Designing a minibinder against a bacterial DUF4422 domain-containing protein

Target sequence: MDGWDIITTPLNDVRRIGGFSNLKQHWDADEHLRLNDLRHMYDILCERHPDYKTDADAVLNGRTAAFCNMFIMRKEIFFEYNEWLFPLLDGFAMTTDFSKMDMQTTRAVGHLSERLLNIFIAHK

Starting binder sequence: MKFIIKAYQLGNNRVLELTDEETGEVYKGVPIYPSQAQAGIYEETIEAGDEEVRDAIIEIFAEYQKEYLENEENVSKSPEDFLERLAEKLN

Structure prediction before any mutation:
């Protein structure tokens, strides 16, 4: 049996779909997303996992991403991803003032997790 | 490959689990909406090579992404839809 580790949605190029130079600009253009949330998550990621900094920079300054948070992974990788992912999201949630967010802005955690998936895959 | 299907929510993600009963390899992922009454438990056996299964899943995810981008309400809502598409592509 020939193993496969990770499957995601096809990569999308933000320059082609919206004329954006990179994923940071794409994030910043969404009226319901706050650039500070992306920066905050980036800071948490780099503090807790310094070995991911190069991958985070490459993904966020790059043009392509797998969107929609659709994936299938071998179980061991799935557990590794969740063990890596959820403390980052918890750290973000515990240090973020949600009191001024509307309903669409509170969806930022899902959008952050989408970028974190791409960064995790890039590190593998 | 024999699939054991569970549906649950993890953050904003729905989770699907596939088990290769011959090797014991387990795969997890694919967003589905959680069942309000109970987790969907599905068991279906499909005999195919790993590369064929992988390629089929890639195609299904491309279909789901396209449907989602056209209308968020069109995102796949069940393990049955995933397994139905998988069976079609492997037959």
């Amino acid at each position: 049996m020939d193993g496969w580790d990770i499957i995601t949605t096809p990569l999308n190029d933000v320059r082609r779909i919206g004329g954006f130079s990179n994923l940071k600009q794409h994030w910043d253009a969404d009226e319901h997303l706050r650039l500070n949330d992306l920066r905050h998550m980036y800071d948490i990621l780099c503090e807790r996992h310094p070995d991911y900094k190069t991958d985070a920079d490459a993904v966020l300054n790059g043009r392509t991403a797998a969107f929609c948070n659709m994936f299938i992974m071998r179980k061991e990788i799935f557990f590794e991803y969740n063990e890596w992912l959820f403390p980052l999201l918890d750290g973000f949630a515990m240090t973020t003032d949600f009191s001024k967010m509307d309903m669409q802005t509170t969806r930022a955690v899902g959008h952050l997790s989408e970028r974190l998936l791409n960064i995790f895959i890039a590190h593998k | 490959m024999k699939f054991i299907i569970k549906a649950y929510q993890l953050g904003n993600n729905r989770v699907l689990e596939l088990t290769d009963e011959e090797t014991g390899e387990v795969y997890k992922g694919v967003p589905i909406y959680p069942s309000q009454a109970q987790a969907g438990i599905y068991e279906e056996t499909i005999e195919a090579g790993d590369e064929e299964v992988r390629d089929a899943i890639i195609e299904i995810f491309a279909e789901y992404q396209k449907e989602y981008l056209e209308n968020e309400e069109n995102v796949s809502k069940s393990p049955e839809d995933f397994l139905e598409r998988l069976a079609e592509k492997l037959n």

All structures and binding outcomes here are computed predictions, with no laboratory measurement behind them.

1. The starting binder is the first parent sequence, meaning the best design so far. Its Lys28, in strand 3, forms a backbone hydrogen bond with target Met73 and rests against Lys75, Phe78 and Phe79. Is binding diminished by changing Lys28 to Gly? Prediction: Yes, greatly, and no reliable complex emerges. Glycine has no side chain to cover the phenylalanines, and its flexibility probably loosens the strand pairing.

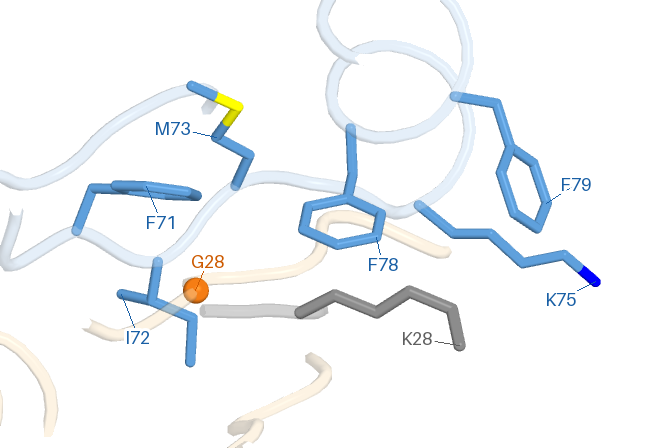
Lys28 to Gly, overlaid on the parent's pose near target Met73, Lys75, Phe78 and Phe79, with the old side chain gray, the new residue orange and the target blue. Throughout, dashed lines are the polar contacts of just the one model drawn; a bond that most other predictions lack is treated as absent in the text.

2. Binder Gly11 lies in a loop and makes no lasting target contact. Does binding rise after changing Gly11 to Met? Prediction: No, it stays about flat. Methionine also finds no steady partner, which may explain the indifference. The parent sequence stays.

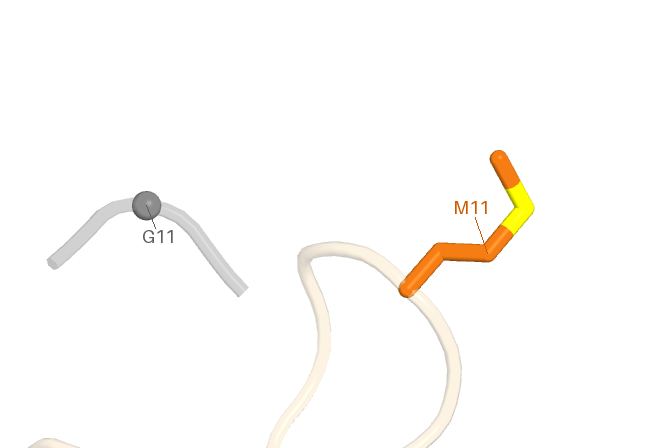
Gly11 to Met, with no target residue close enough to draw.

3. Binder Val26, in strand 3, pairs its backbone with target Lys75 and leans on it. Binder Phe61, in helix 1, contacts target Ile7, Thr8, Thr9, Met70, Phe71 and Ile72. If we change Val26 to Glu and Phe61 to Ser, do we lose affinity? Prediction: Yes, it falls sharply, with no dependable pose. Serine probably leaves this largely hydrophobic patch unfilled, though glutamate, a poorer strand former than valine, may contribute.

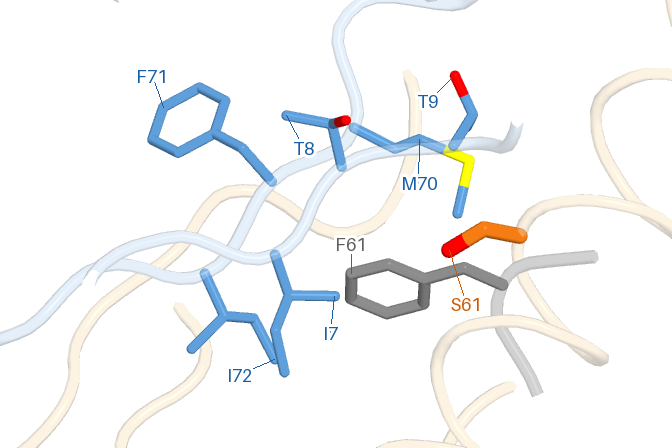
Phe61 to Ser, with target Ile7, Thr8, Thr9, Met70, Phe71 and Ile72.

4. Binder Tyr27, in strand 3, lies against target Trp4, Ile72, Met73 and Arg74, while Gln65, in helix 1, hydrogen-bonds to target Thr9 and Asn12. Is a candidate with Tyr27 to Ile and Gln65 to Met likely to gain or lose affinity? Prediction: Likely to lose a great deal, and its placement is uncertain. A broad aromatic ring and a hydrogen-bonding amide disappear together, so either could be responsible.

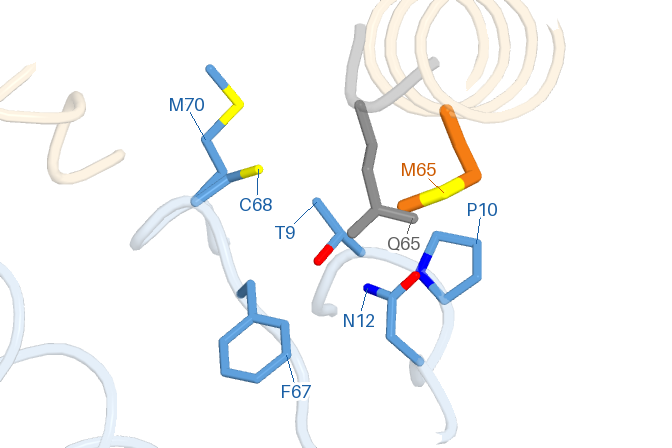
Gln65 to Met, with target Thr9, Pro10, Asn12 and Phe67.

5. Binder Leu10, in strand 1, has no steady target contact, whereas Gln65 bonds to target Thr9 and Asn12. Is binding diminished by Leu10 to Met with Gln65 to Ile? Prediction: Yes, severely, with no trustworthy pose. Isoleucine cannot replace the amide's hydrogen bonds, a plausible cause, although an effect of Met10 on the fold cannot be excluded.

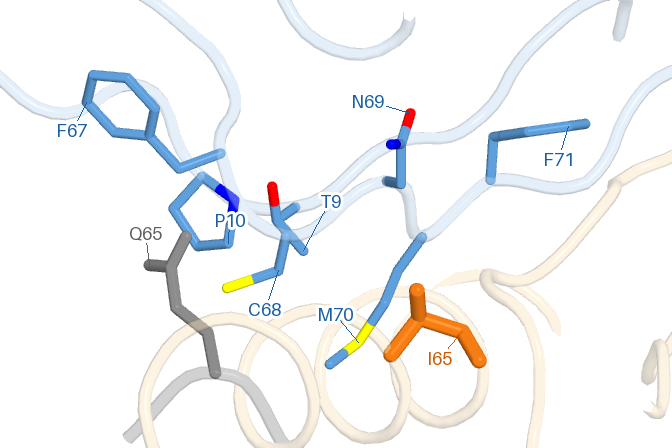
Gln65 to Ile, overlaid on the parent's pose near target Thr9, Pro10 and Phe67.

6. Binder Leu18, in strand 2, meets target Ile72, and Asp50, in helix 1, has a backbone hydrogen bond involving target Trp4. Does binding rise after Leu18 to Glu and Asp50 to Gly? Prediction: No, it falls, and the pose becomes uncertain. A charge beside Ile72 may be costly, and glycine may weaken the helix, but their effects are not separated.

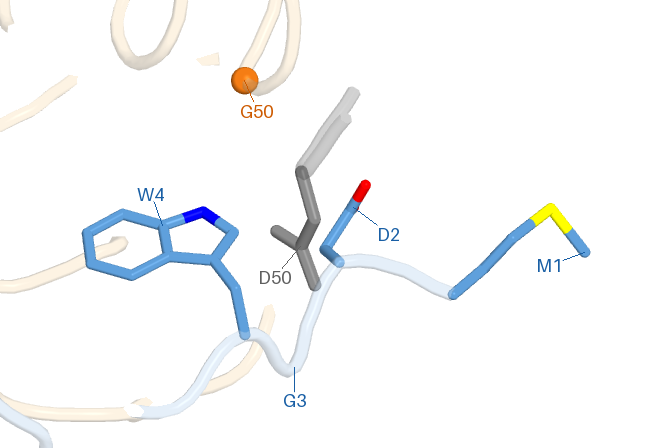
Asp50 to Gly, with target Met1, Asp2, Gly3 and Trp4.

7. Binder Asn13, in strand 2, has no lasting contact with the target. If we change Asn13 to Gln, do we lose affinity? Prediction: No, we gain it. Gln13 brushes target Phe78, Asn82 and Phe86, so its extra methylene may provide just enough reach to extend the interface. This candidate becomes the parent sequence.

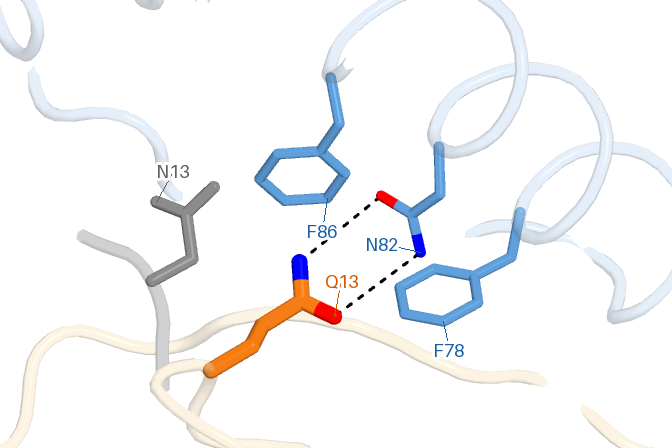
Asn13 to Gln, with target Phe78, Asn82 and Phe86.

8. Binder Val30, in the loop after strand 3, sits against target Phe71 and shares a backbone hydrogen bond with it. Binder Gln38, also in a loop, has no steady partner. Is Val30 to Gln with Gln38 to Asn likely to gain or lose affinity? Prediction: Likely to lose heavily, with no reliable complex. Position 30 is the stronger suspect because it touches the target directly.

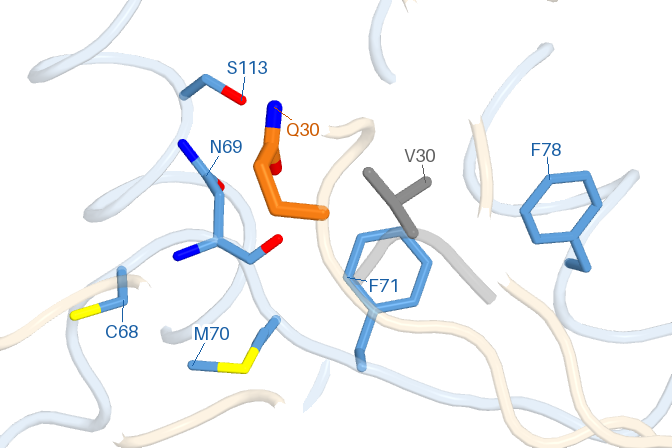
Val30 to Gln, overlaid on the parent's pose near target Met70, Phe71 and Ser113.

9. Is binding diminished when binder Val30, the partner of target Phe71, changes to Gln alone? Prediction: Yes, greatly, again without a dependable pose. This substitution is therefore enough to cause a large predicted loss. Compact, nonpolar valine probably fits against the ring and steadies the backbone bond better than a long, polar side chain.

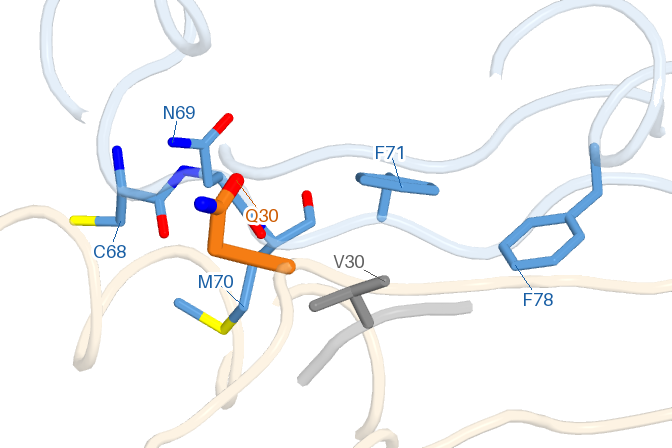
Val30 to Gln, overlaid on the parent's pose near target Met70, Phe71 and Phe78.

10. Binder Ser76 occupies a loop with no steady target contact. Does binding rise when Ser76 to Glu accompanies Val30 to Gln, the substitution beside target Phe71? Prediction: No, it falls steeply, and the pose remains unresolved. Glu76 fails to offset Gln30, and its own effect is unknown.

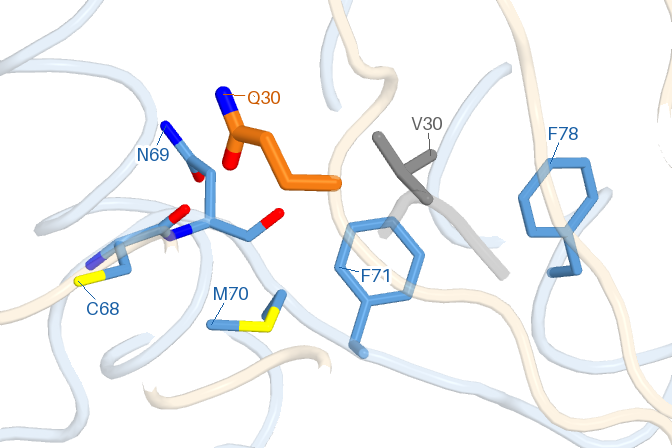
Val30 to Gln in this candidate, overlaid on the parent's pose near target Met70 and Phe71.

11. In the current parent sequence, Leu18 only grazes target Ile72. If we change Leu18 to Trp, do we lose affinity? Prediction: Yes, it falls. Trp18 does settle against Ile72, so the contacts do not explain the loss. The bulky ring may fit poorly among its binder neighbors.

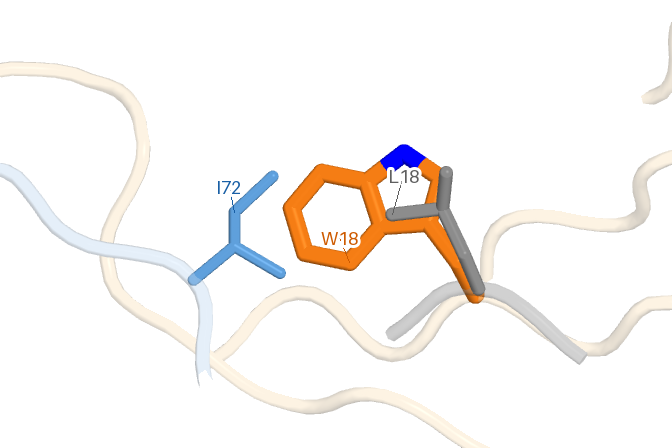
Leu18 to Trp, with target Ile72.

12. Binder Asp20, in strand 2, has no steady target contact, and Asp50 lightly touches target Asp2 and Trp4. Is Asp20 to Glu with Asp50 to Lys likely to gain or lose affinity? Prediction: Likely to gain substantially. Glu20 still has no partner, while Lys50 lies against Trp4. Binder Arg54 gains a hydrogen bond to the backbone of target Gly3 but leaves Ile7, and binder Gln65 shifts from target Cys68 to Phe67. Lysine may help by covering the tryptophan and removing a negative charge near Asp2, though neither substitution is tested alone. Both enter the parent sequence.

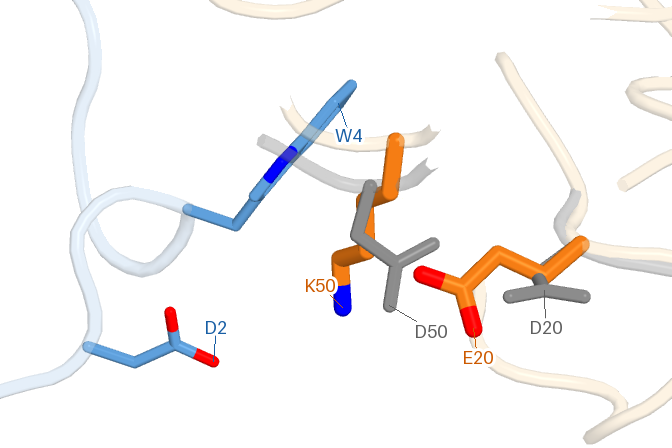
Asp50 to Lys and Asp20 to Glu, with target Asp2 and Trp4.

13. Binder Leu16, in strand 2, skims target Ile72, and Val53, in helix 1, rests on target Trp4. Is binding diminished by Leu16 to Val with Val53 to Glu? Prediction: Yes, greatly. Val16 no longer reaches the target, Glu53 still meets Trp4, and binder Gln65 and Leu69 lose their packing against target Phe67. A carboxylate may be poorly accommodated beside the tryptophan, but shortening residue 16 could also matter.

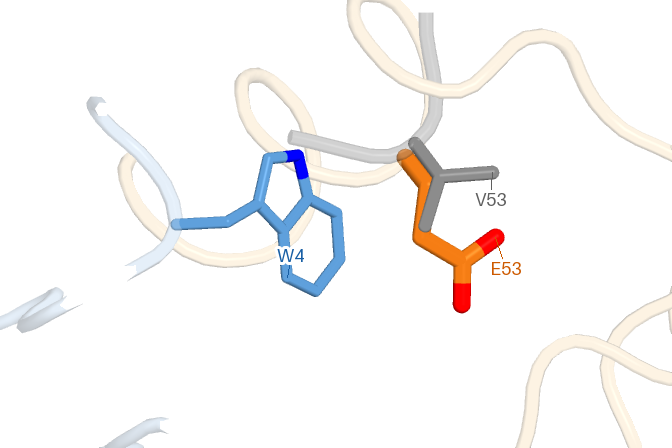
Val53 to Glu, with target Trp4.

14. Binder Phe3, in strand 1, also contacts target Trp4. Does binding rise after changing Phe3 to Leu? Prediction: No, it falls. Leu3 makes no steady target contact, and other contacts rearrange, with binder Gln13 leaving target Phe86 and Gln65 losing its bond to the target's Pro10 backbone. The larger aromatic ring probably helps enclose Trp4.

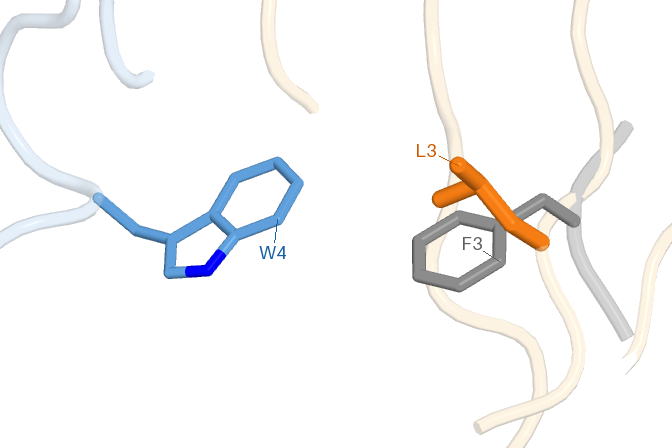
Phe3 to Leu, with target Trp4.

15. Binder Leu18 now sits against target Ile72. If we change Leu18 to Asn, do we lose affinity? Prediction: Yes, it falls sharply. Asn18 makes only glancing contact with target Trp4 and Ile72. Together with the tryptophan and glutamate candidates, this suggests a preference for a medium-sized hydrophobic side chain.

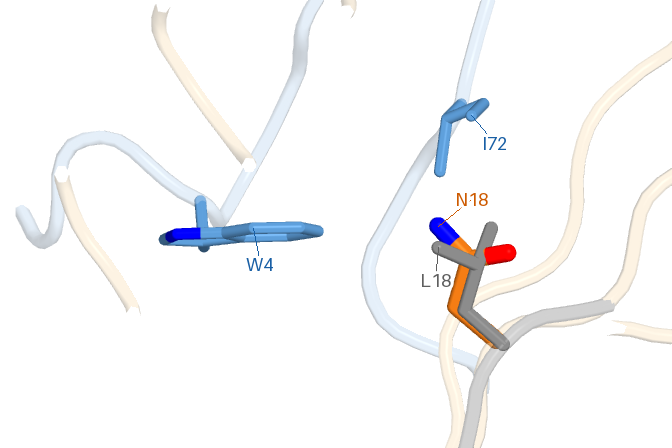
Leu18 to Asn, with target Trp4 and Ile72.

16. Binder Gln65 now hydrogen-bonds to target Thr9 and Asn12 and to the backbones of Pro10 and Phe67. Is Gln65 to Leu likely to gain or lose affinity? Prediction: Likely to lose it. Leu65 merely brushes these residues and target Cys68, and binder Leu69 loses contact with Phe67. The site appears to need an amide's donor and acceptor, consistent with the earlier methionine and isoleucine candidates.

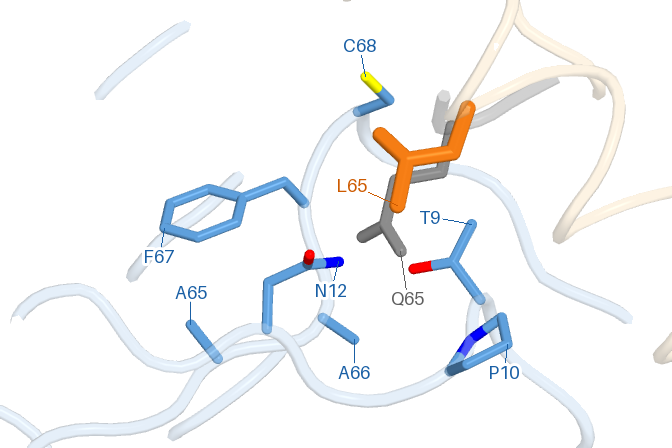
Gln65 to Leu, with target Thr9, Pro10, Asn12, Phe67 and Cys68.

17. In helix 1, binder Arg54 bonds to the target's Gly3 backbone and lies against Trp4, while Phe61 covers target Ile7 to Thr9 and Met70 to Ile72. Is binding diminished by Arg54 to Pro with Phe61 to Tyr? Prediction: Yes, greatly. Pro54 keeps Trp4 but loses the hydrogen bond, and binder Phe3, Lys50 and Val53 all lose their hold on Trp4. Tyr61 gains a bond to the target's Phe71 backbone but leaves Ile72. Proline probably distorts the helix, though tyrosine may share the blame.

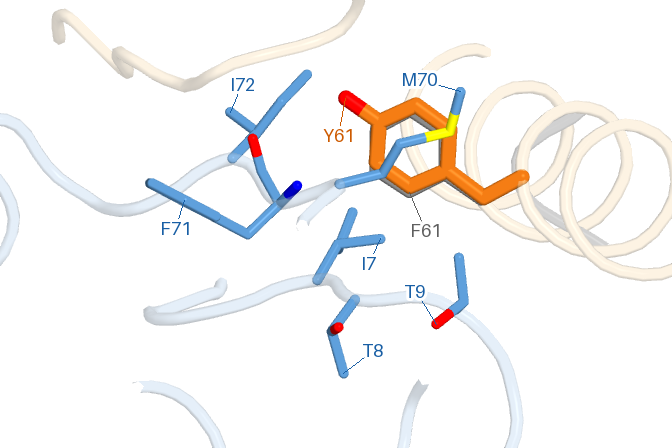
Phe61 to Tyr, with target Ile7, Thr8, Thr9, Met70, Phe71 and Ile72.

The best design overall is candidate 12, carrying Asn13 to Gln, Asp20 to Glu and Asp50 to Lys. It has a confidently modelled interface and is predicted to bind far better than the start.

Final binder sequence: MKFIIKAYQLGNQRVLELTEEETGEVYKGVPIYPSQAQAGIYEETIEAGKEEVRDAIIEIFAEYQKEYLENEENVSKSPEDFLERLAEKLN

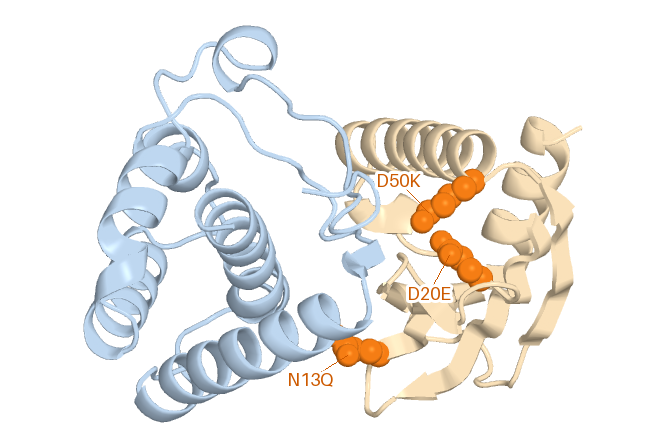
The final complex, with the target pale blue, the binder pale orange and the substituted side chains as orange spheres.

What does this target want from a binder? The predictions favor backbone pairing of binder Val26, Lys28 and Val30 with target Lys75, Met73 and Phe71, with a substantial side chain at 28 and a compact nonpolar one at 30. They favor enclosing target Trp4 with aromatic Phe3 and Tyr27, nonpolar Val53 and Ile57, and the long chains of Lys50 and Arg54. Binder Leu18 and Phe61 supply hydrophobic cover around target Ile72. Glutamine suits position 65, where it hydrogen-bonds to the target's loops, and position 13, where it reaches target Phe86.

The predictions disfavor glycine at 28, glutamine at 30, a smaller residue at 3, bulky or polar residues at 18, and nonpolar residues at 65. Glutamate at 53, proline at 54 and replacements for Tyr27 or Phe61 also look risky, although those appear only in paired substitutions.